Tuning a nanobody against a DUF6883 domain protein

The starting design is a 121-residue nanobody set against a DUF6883 domain-containing protein from Desulfobacterales. Its CDR2 loop lies across a target helix and a neighboring strand, while CDR3 reaches over the target's strands and pairs acidic side chains with basic ones. All structures and outcomes here come from computation, not measurement, and real binding may differ.

Target sequence: MTLGDIVDEIFIDPRKLTHYALNLNSLHGKHKAIVFQKVFNYNQNNHNHLLKQLQNKALKSETFFHSKDKYGSRYTVDIDIEGINKQKGTVRTGWIITKNSNQARLATIYVLKEKK

Starting nanobody: QVQLVESGGGLVQAGGSLRLSCAASGYTGGIHIYGWFRQAPGKEREGVAAMIVFVGYTLYADSVKGRFTISRDKGKNTVYLQMDSLKPEDTATYYCAAEGWGRGDYDEYQWGQGTQVTVSS

Folding the sequences together gives this model.
Amino acid sequence: MTLGDIVDEIFIDPRKLTHYALNLNSLHGKHKAIVFQKVFNYNQNNHNHLLKQLQNKALKSETFFHSKDKYGSRYTVDIDIEGINKQKGTVRTGWIITKNSNQARLATIYVLKEKK
Amino acid sequence: QVQLVESGGGLVQAGGSLRLSCAASGYTGGIHIYGWFRQAPGKEREGVAAMIVFVGYTLYADSVKGRFTISRDKGKNTVYLQMDSLKPEDTATYYCAAEGWGRGDYDEYQWGQGTQVTVSS
């Protein structure tokens, strides 16, 4: 089952990357940002290269149910990502689908593992 | 409901050591980051150490590198901060934090109530 079997489209607020997961100055996001920089050489300035891969791959990737609560249904999608210098790894993404929505919204993103 | 409970704070002389513990309960989805933060009076809360569970990285603020060590007990959802060679500037309230997926639109740390560490000269 792919994310595209559940929704027709995705939405990624770029601030999930620029203000959080790739932001070394964010109290809440700096630990993710350090890992993205170490593994993939991603940062705030080159975030579009990561964003494009997420937009191109998320709907086609295998998805797994994670949980359901008052915010909606949540699914995880593990996406193979290539870094700026062709480093390879897997990024875990979490998507929320509110009730009666045909759109999955990116809720969380972090590096799952390096590949060499 | 998620709870984080810190312990191990206290008064110690400069050059001394303390070991902080944090017990996490109520997590049903995986925890992917454990963190230790501190806040001195009149200052903003700052990150001290973090453990990125799946990639196995540990991260430290420059001011504590080589002196502090984060670790965890995989079987008990317990994270530790070993603090060696303590300095008066390490005096602060120390907060345990954990980040798990599924809380609203952002991953956010859940916070403990804090434990006081006071380092006398």

Numbering is sequential along each chain, not by an antibody scheme. Each round mutates the parent sequence, meaning the best nanobody so far, and mutations are carried forward only where stated.

Problem 1. Weaker or stronger: the binder with Tyr57 to Arg and Tyr106 to Met?

Solution. Weaker, by prediction. In CDR2, Tyr57 rests against target Val35, Lys38 and Val39 and hydrogen-bonds to Glu114, while Tyr106 in CDR3 only grazes the target. The mutant cannot be placed reliably. Arginine may suit the valines and lysine poorly, but either mutation could be responsible.

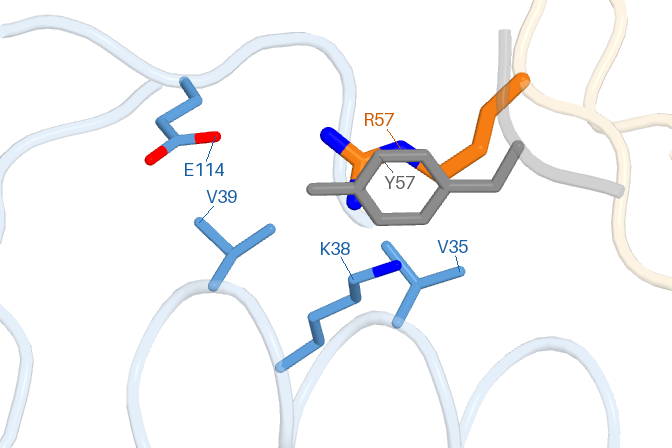
Tyr57 to Arg beside target Val35, Lys38, Val39 and Glu114, with the old side chain gray, the new one orange and target residues blue. Dashes in these pictures mark polar contacts in a single prediction; the text counts only contacts that most of the models share.

Problem 2. Would I regret ordering Arg103 to Ala with Tyr106 to Trp?

Solution. Not really; predicted binding is about the same. In CDR3, Ala103 gives up a faint contact with target Arg74, and Trp106 spreads over target His66, Arg74, Thr76, Gly94 and Thr108. However, binder Asp105 and Asp107 lose their salt bridges, which may cancel the gain. The parent sequence stays.

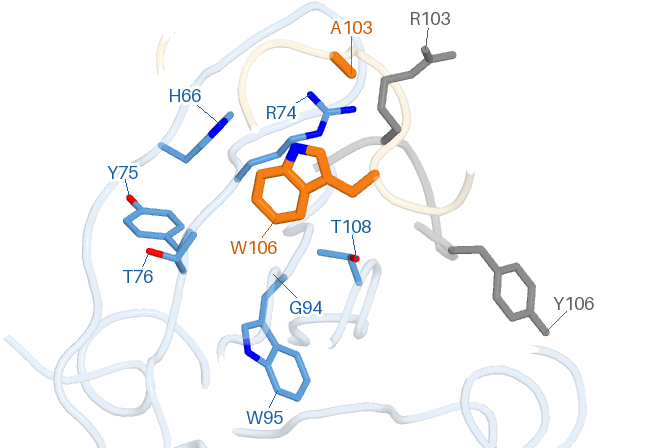
Tyr106 to Trp and Arg103 to Ala near target His66, Arg74 and Thr108, with the old binder laid onto the new pose.

Problem 3. Does Phe54 to Ile improve complementarity with the target?

Solution. No, modelled binding worsens. Phe54 in CDR2 lies against target Tyr110 and Leu112, and with isoleucine no dependable pose emerges. Both side chains are hydrophobic, so the flat ring's shape probably matters.

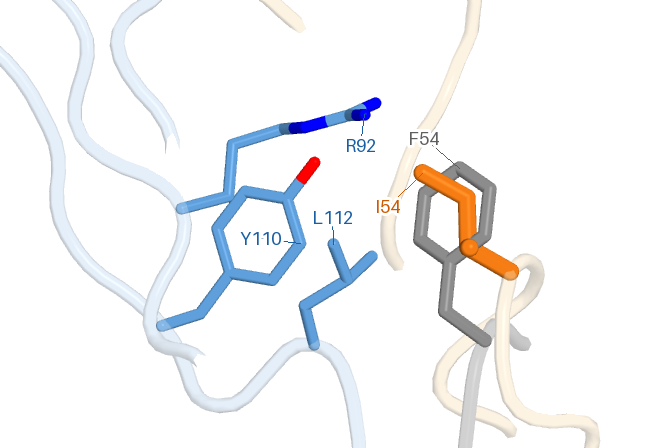
Phe54 to Ile beside target Arg92, Tyr110 and Leu112.

Problem 4. Does Gly30 to Tyr leave binding unchanged?

Solution. No, predicted binding goes up. Gly30 in CDR1 has no lasting contact, whereas tyrosine reaches target His66. Binder Trp101 also gains a backbone hydrogen bond to that histidine and contacts with target Thr76 and Ile96, suggesting that the new ring helps seat CDR3. Tyr30 joins the parent sequence.

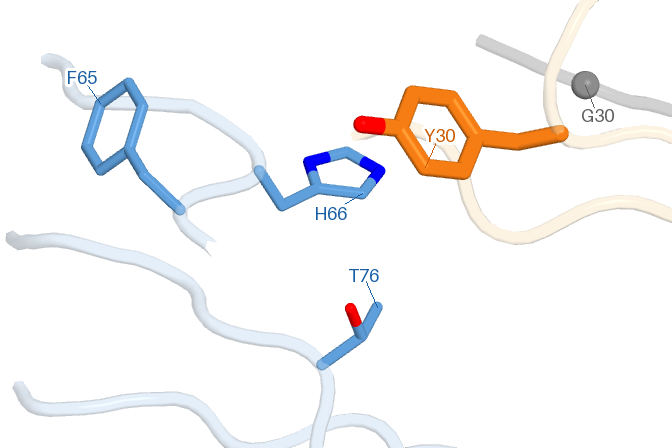
Gly30 to Tyr with target Phe65, His66 and Thr76.

Problem 5. Should I expect Leu59 to Pro to boost binding?

Solution. No, expect a decline. Leu59 in CDR2 covers His31 and Ile34 on the target helix, and the mutant's placement is uncertain. Proline restricts the backbone and lacks an amide hydrogen, so it may distort CDR2 as well as remove packing.

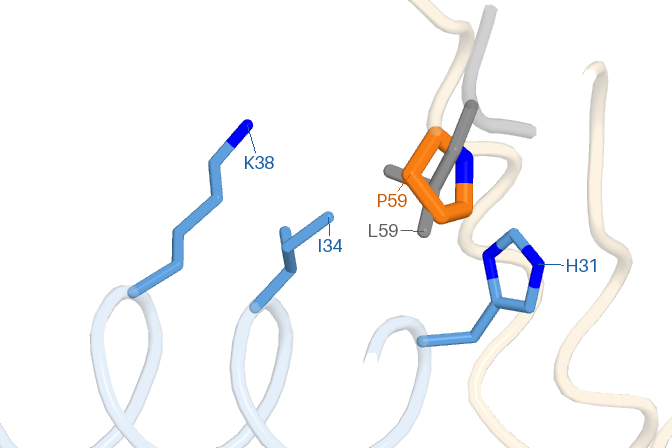
Leu59 to Pro near target His31, Ile34 and Lys38.

Problem 6. What is the effect of Tyr30 to Leu on binding?

Solution. Negative, as computed. Leucine still meets target His66, but binder Trp101 loses its hydrogen bond there and its contact with target Ile96. New contacts elsewhere apparently do not make up for the ring's support.

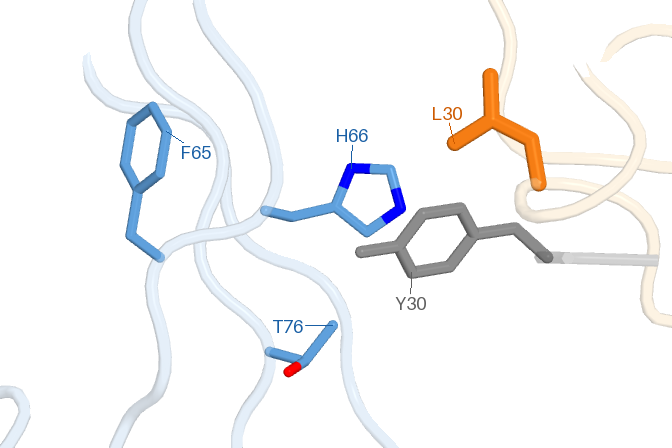
Tyr30 to Leu beside target Phe65, His66 and Thr76.

Problem 7. Weaker or stronger: the binder with Trp101 to Phe?

Solution. Much weaker, by prediction. Trp101 in CDR3 covers a broad patch of target strands, including His66, Arg74, Gly94 and Thr108. Phenylalanine yields no trustworthy pose. The target's glycine probably leaves a hollow that the smaller ring cannot fill.

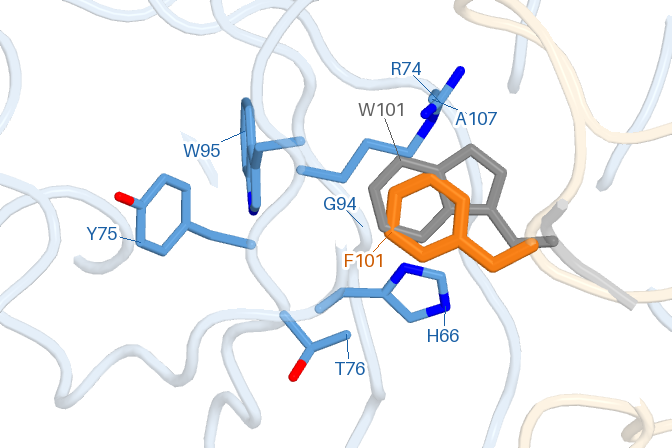
Trp101 to Phe among target His66, Arg74, Thr76, Gly94 and Trp95.

Problem 8. Is Ile52 to Ala something I'd regret ordering?

Solution. No, it greatly improves predicted binding. Ile52 in CDR2 presses on target Val35, which alanine only brushes. Meanwhile, binder Ile33 gains contact with target Lys32, and binder Tyr106 with target Lys16. Less bulk may let the nanobody settle more snugly. Ala52 is carried forward.

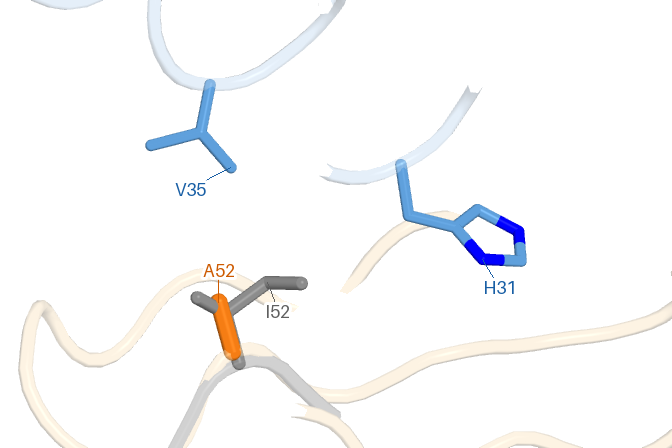
Ile52 to Ala with target His31 and Val35.

Problem 9. Do His32 to Ser and Leu59 to Lys improve the fit at the interface?

Solution. No, modelled binding worsens sharply. Binder His32 in CDR1 contacts target Lys32 and Tyr110, and Leu59 contacts target His31, Ile34 and Lys38. The mutant has no reliable pose. Serine may be too small, and lysine may repel target Lys38, but the effects cannot be separated.

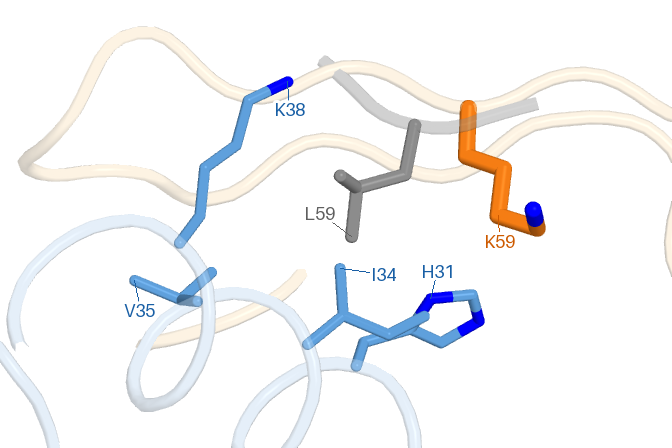
Leu59 to Lys beside target His31, Ile34, Val35 and Lys38.

Problem 10. Do Phe54 to Trp and Tyr106 to Asn leave binding unchanged?

Solution. No, predicted binding falls steeply. Trp54 keeps the contacts with target Tyr110 and Leu112, and Asn106 trades packing against target Lys16 for a hydrogen bond. Binder Ile33, Trp101 and Arg103 lose some packing, hinting at a shifted fit that neither mutation can be blamed for alone.

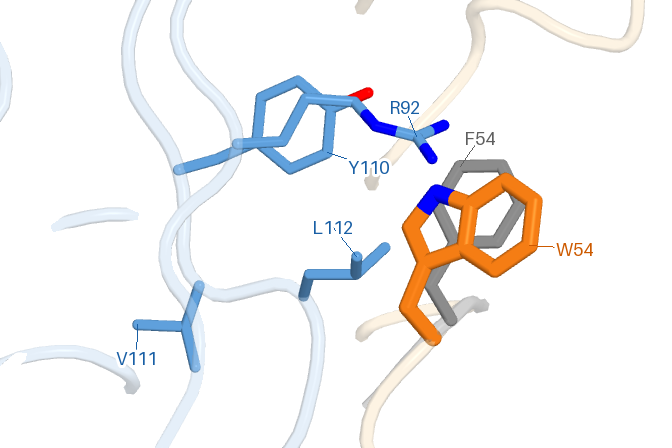
Phe54 to Trp near target Arg92, Tyr110, Val111 and Leu112.

Problem 11. Should I expect a boost in binding from Phe54 to Gly?

Solution. No, a decline is expected. Glycine loses target Tyr110 and scarcely reaches Leu112, while binder framework residue Phe37 comes away from target Leu27 and His31. The missing ring seems to steady more than its own patch.

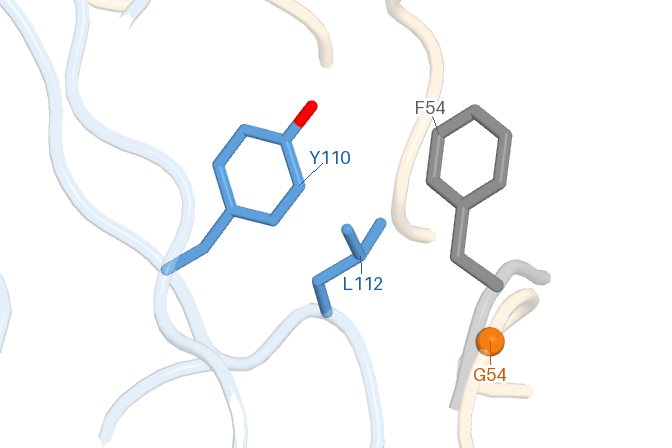
Phe54 to Gly with target Tyr110 and Leu112.

Problem 12. In brief, how do Tyr57 to Glu and Asp107 to Glu affect binding?

Solution. The predicted effect is strongly negative. Glu57 forms a salt bridge with target Lys38 but loses Val39 and Glu114. In CDR3, Glu107 keeps aspartate's bonds to target Lys32 and Thr108. Binder Phe37 and Trp101 shed contacts, so the lost ring, the longer acid or both may unsettle the interface.

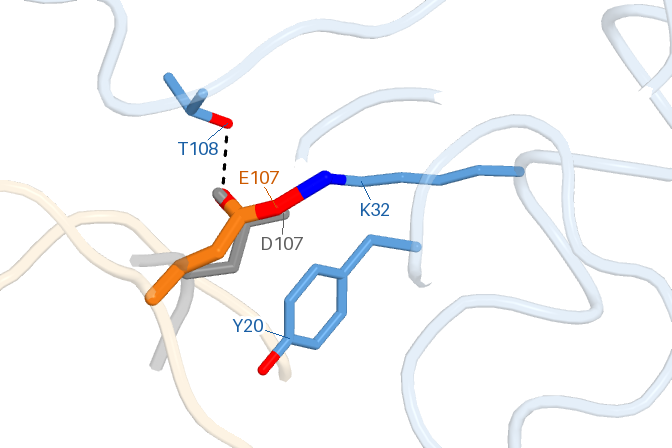
Asp107 to Glu beside target Tyr20, Lys32 and Thr108.

Problem 13. Weaker or stronger: the binder with Tyr30 to Leu and Phe54 to Gln?

Solution. Far weaker, as modelled. Leu30 rests on target His66, which Tyr30 only skims in this parent sequence, and polar Gln54 keeps target Leu112 but loses Tyr110. Both positions fare worse when mutated singly in earlier rounds, so both may contribute.

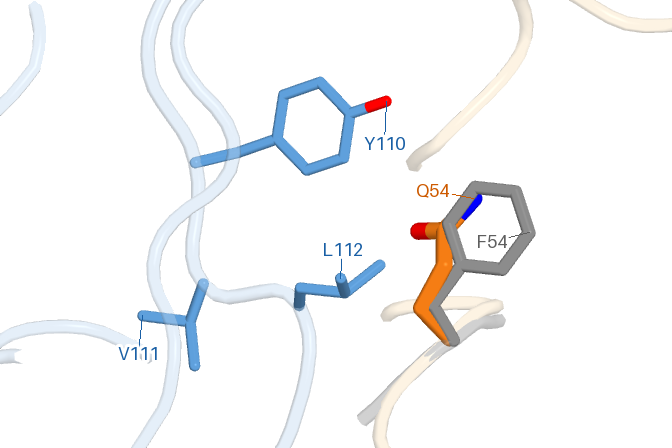
Phe54 to Gln near target Tyr110, Val111 and Leu112.

Problem 14. Would I regret ordering Tyr106 to His with Asp107 to Leu?

Solution. Probably; predicted binding gets much worse. His106 hardly reaches target Lys16, where tyrosine packs. Leu107 touches target Tyr20 but forfeits the salt bridge to Lys32 and the hydrogen bond to Thr108. Depriving these polar groups of a partner is a plausible cost, though this round does not isolate it.

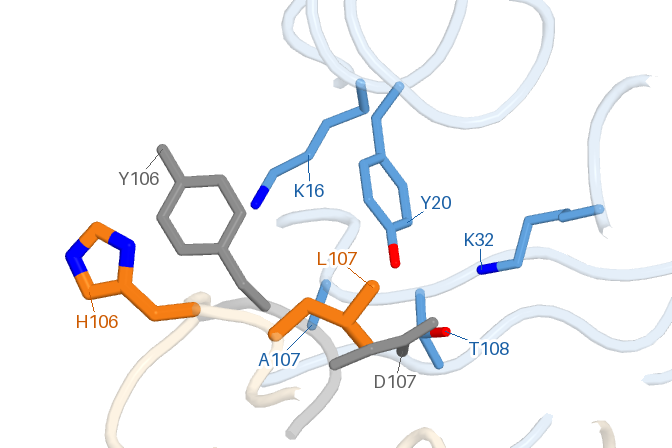
Asp107 to Leu and Tyr106 to His with target Lys16, Tyr20, Lys32 and Thr108.

Problem 15. Does His32 to Leu improve complementarity with the target?

Solution. No, computed binding worsens greatly. The binder's histidine sits against target Lys32 and Tyr110, and the leucine variant cannot be positioned with confidence. This partly charged spot may prefer a flat, polar ring.

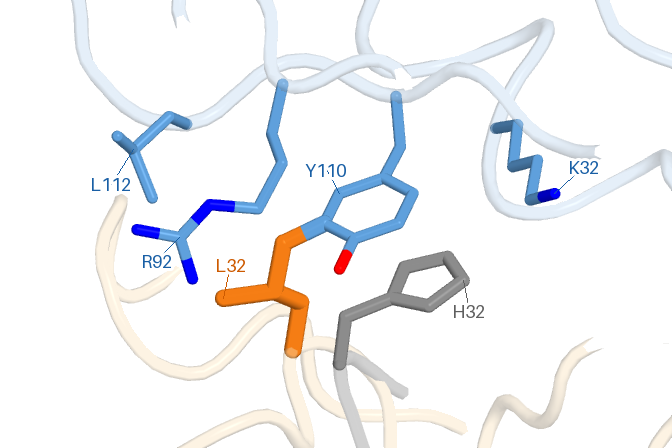
His32 to Leu beside target Lys32, Arg92, Tyr110 and Leu112.

Problem 16. Does Glu99 to Asp leave binding unchanged?

Solution. No, predicted binding goes down. Glu99 in CDR3 hydrogen-bonds to target Tyr20 and forms a salt bridge with target Lys32, whereas aspartate only grazes them. The charge is the same, but the side chain is a carbon shorter and apparently lacks the reach.

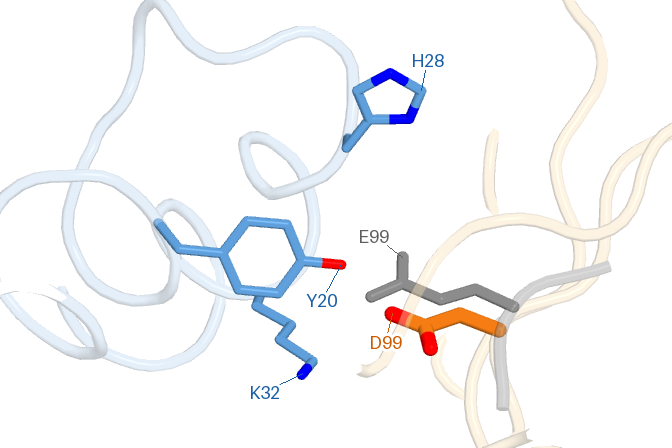
Glu99 to Asp near target Tyr20, His28 and Lys32.

Problem 17. Should I expect Gly29 to Asp with Arg103 to Lys to boost binding?

Solution. Yes, a boost is predicted. Position 29 in CDR1 has no stable target contact before or after, and Lys103 keeps arginine's packing and backbone hydrogen bond with target Arg74. Binder Tyr106 gains target Tyr20 while other packing is lost, so the contacts do not clearly explain the result. Both mutations are kept.

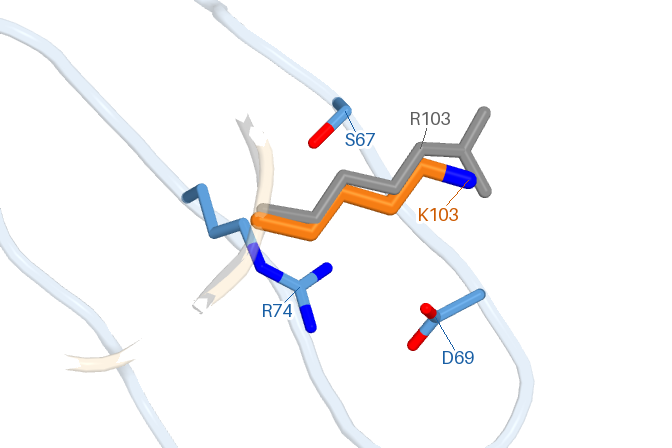
Arg103 to Lys with target Ser67, Asp69 and Arg74.

The best design combines Gly29 to Asp, Gly30 to Tyr, Ile52 to Ala and Arg103 to Lys. It has a confidently modelled interface and is predicted to bind far better than the start.

Final nanobody: QVQLVESGGGLVQAGGSLRLSCAASGYTDYIHIYGWFRQAPGKEREGVAAMAVFVGYTLYADSVKGRFTISRDKGKNTVYLQMDSLKPEDTATYYCAAEGWGKGDYDEYQWGQGTQVTVSS

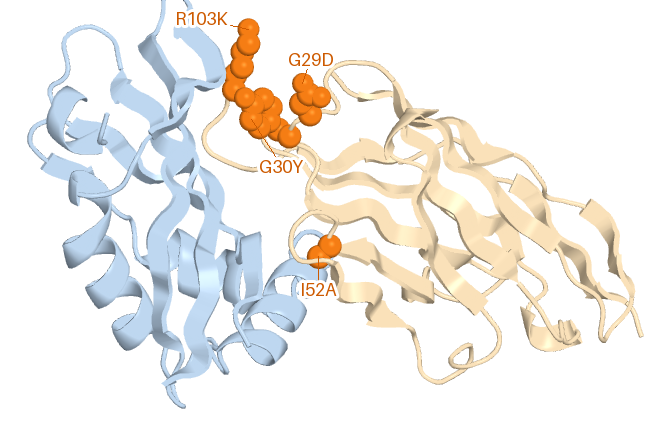
The final complex, with the target pale blue, the binder pale orange and side chains that differ from the start as orange spheres.

Against this target, the predictions favor particular rings on the binder: Trp101 over the strands around target Gly94, Phe54 against target Tyr110 and Leu112, His32 beside target Lys32 and Tyr110, and Tyr30 near target His66. Along the target helix, they favor a small alanine at binder position 52, a hydrophobic Leu59 and probably Tyr57. They also favor acids that can reach target Lys32, namely binder Glu99 and probably Asp107, although positions 57 and 107 change only alongside other mutations.

The predictions argue against shrinking or removing those rings, restoring bulk at position 52, placing proline at 59, or shortening the acid at 99. A new contact is no guarantee of better modelled binding, so judge each side chain by what it lets the rest of the interface do.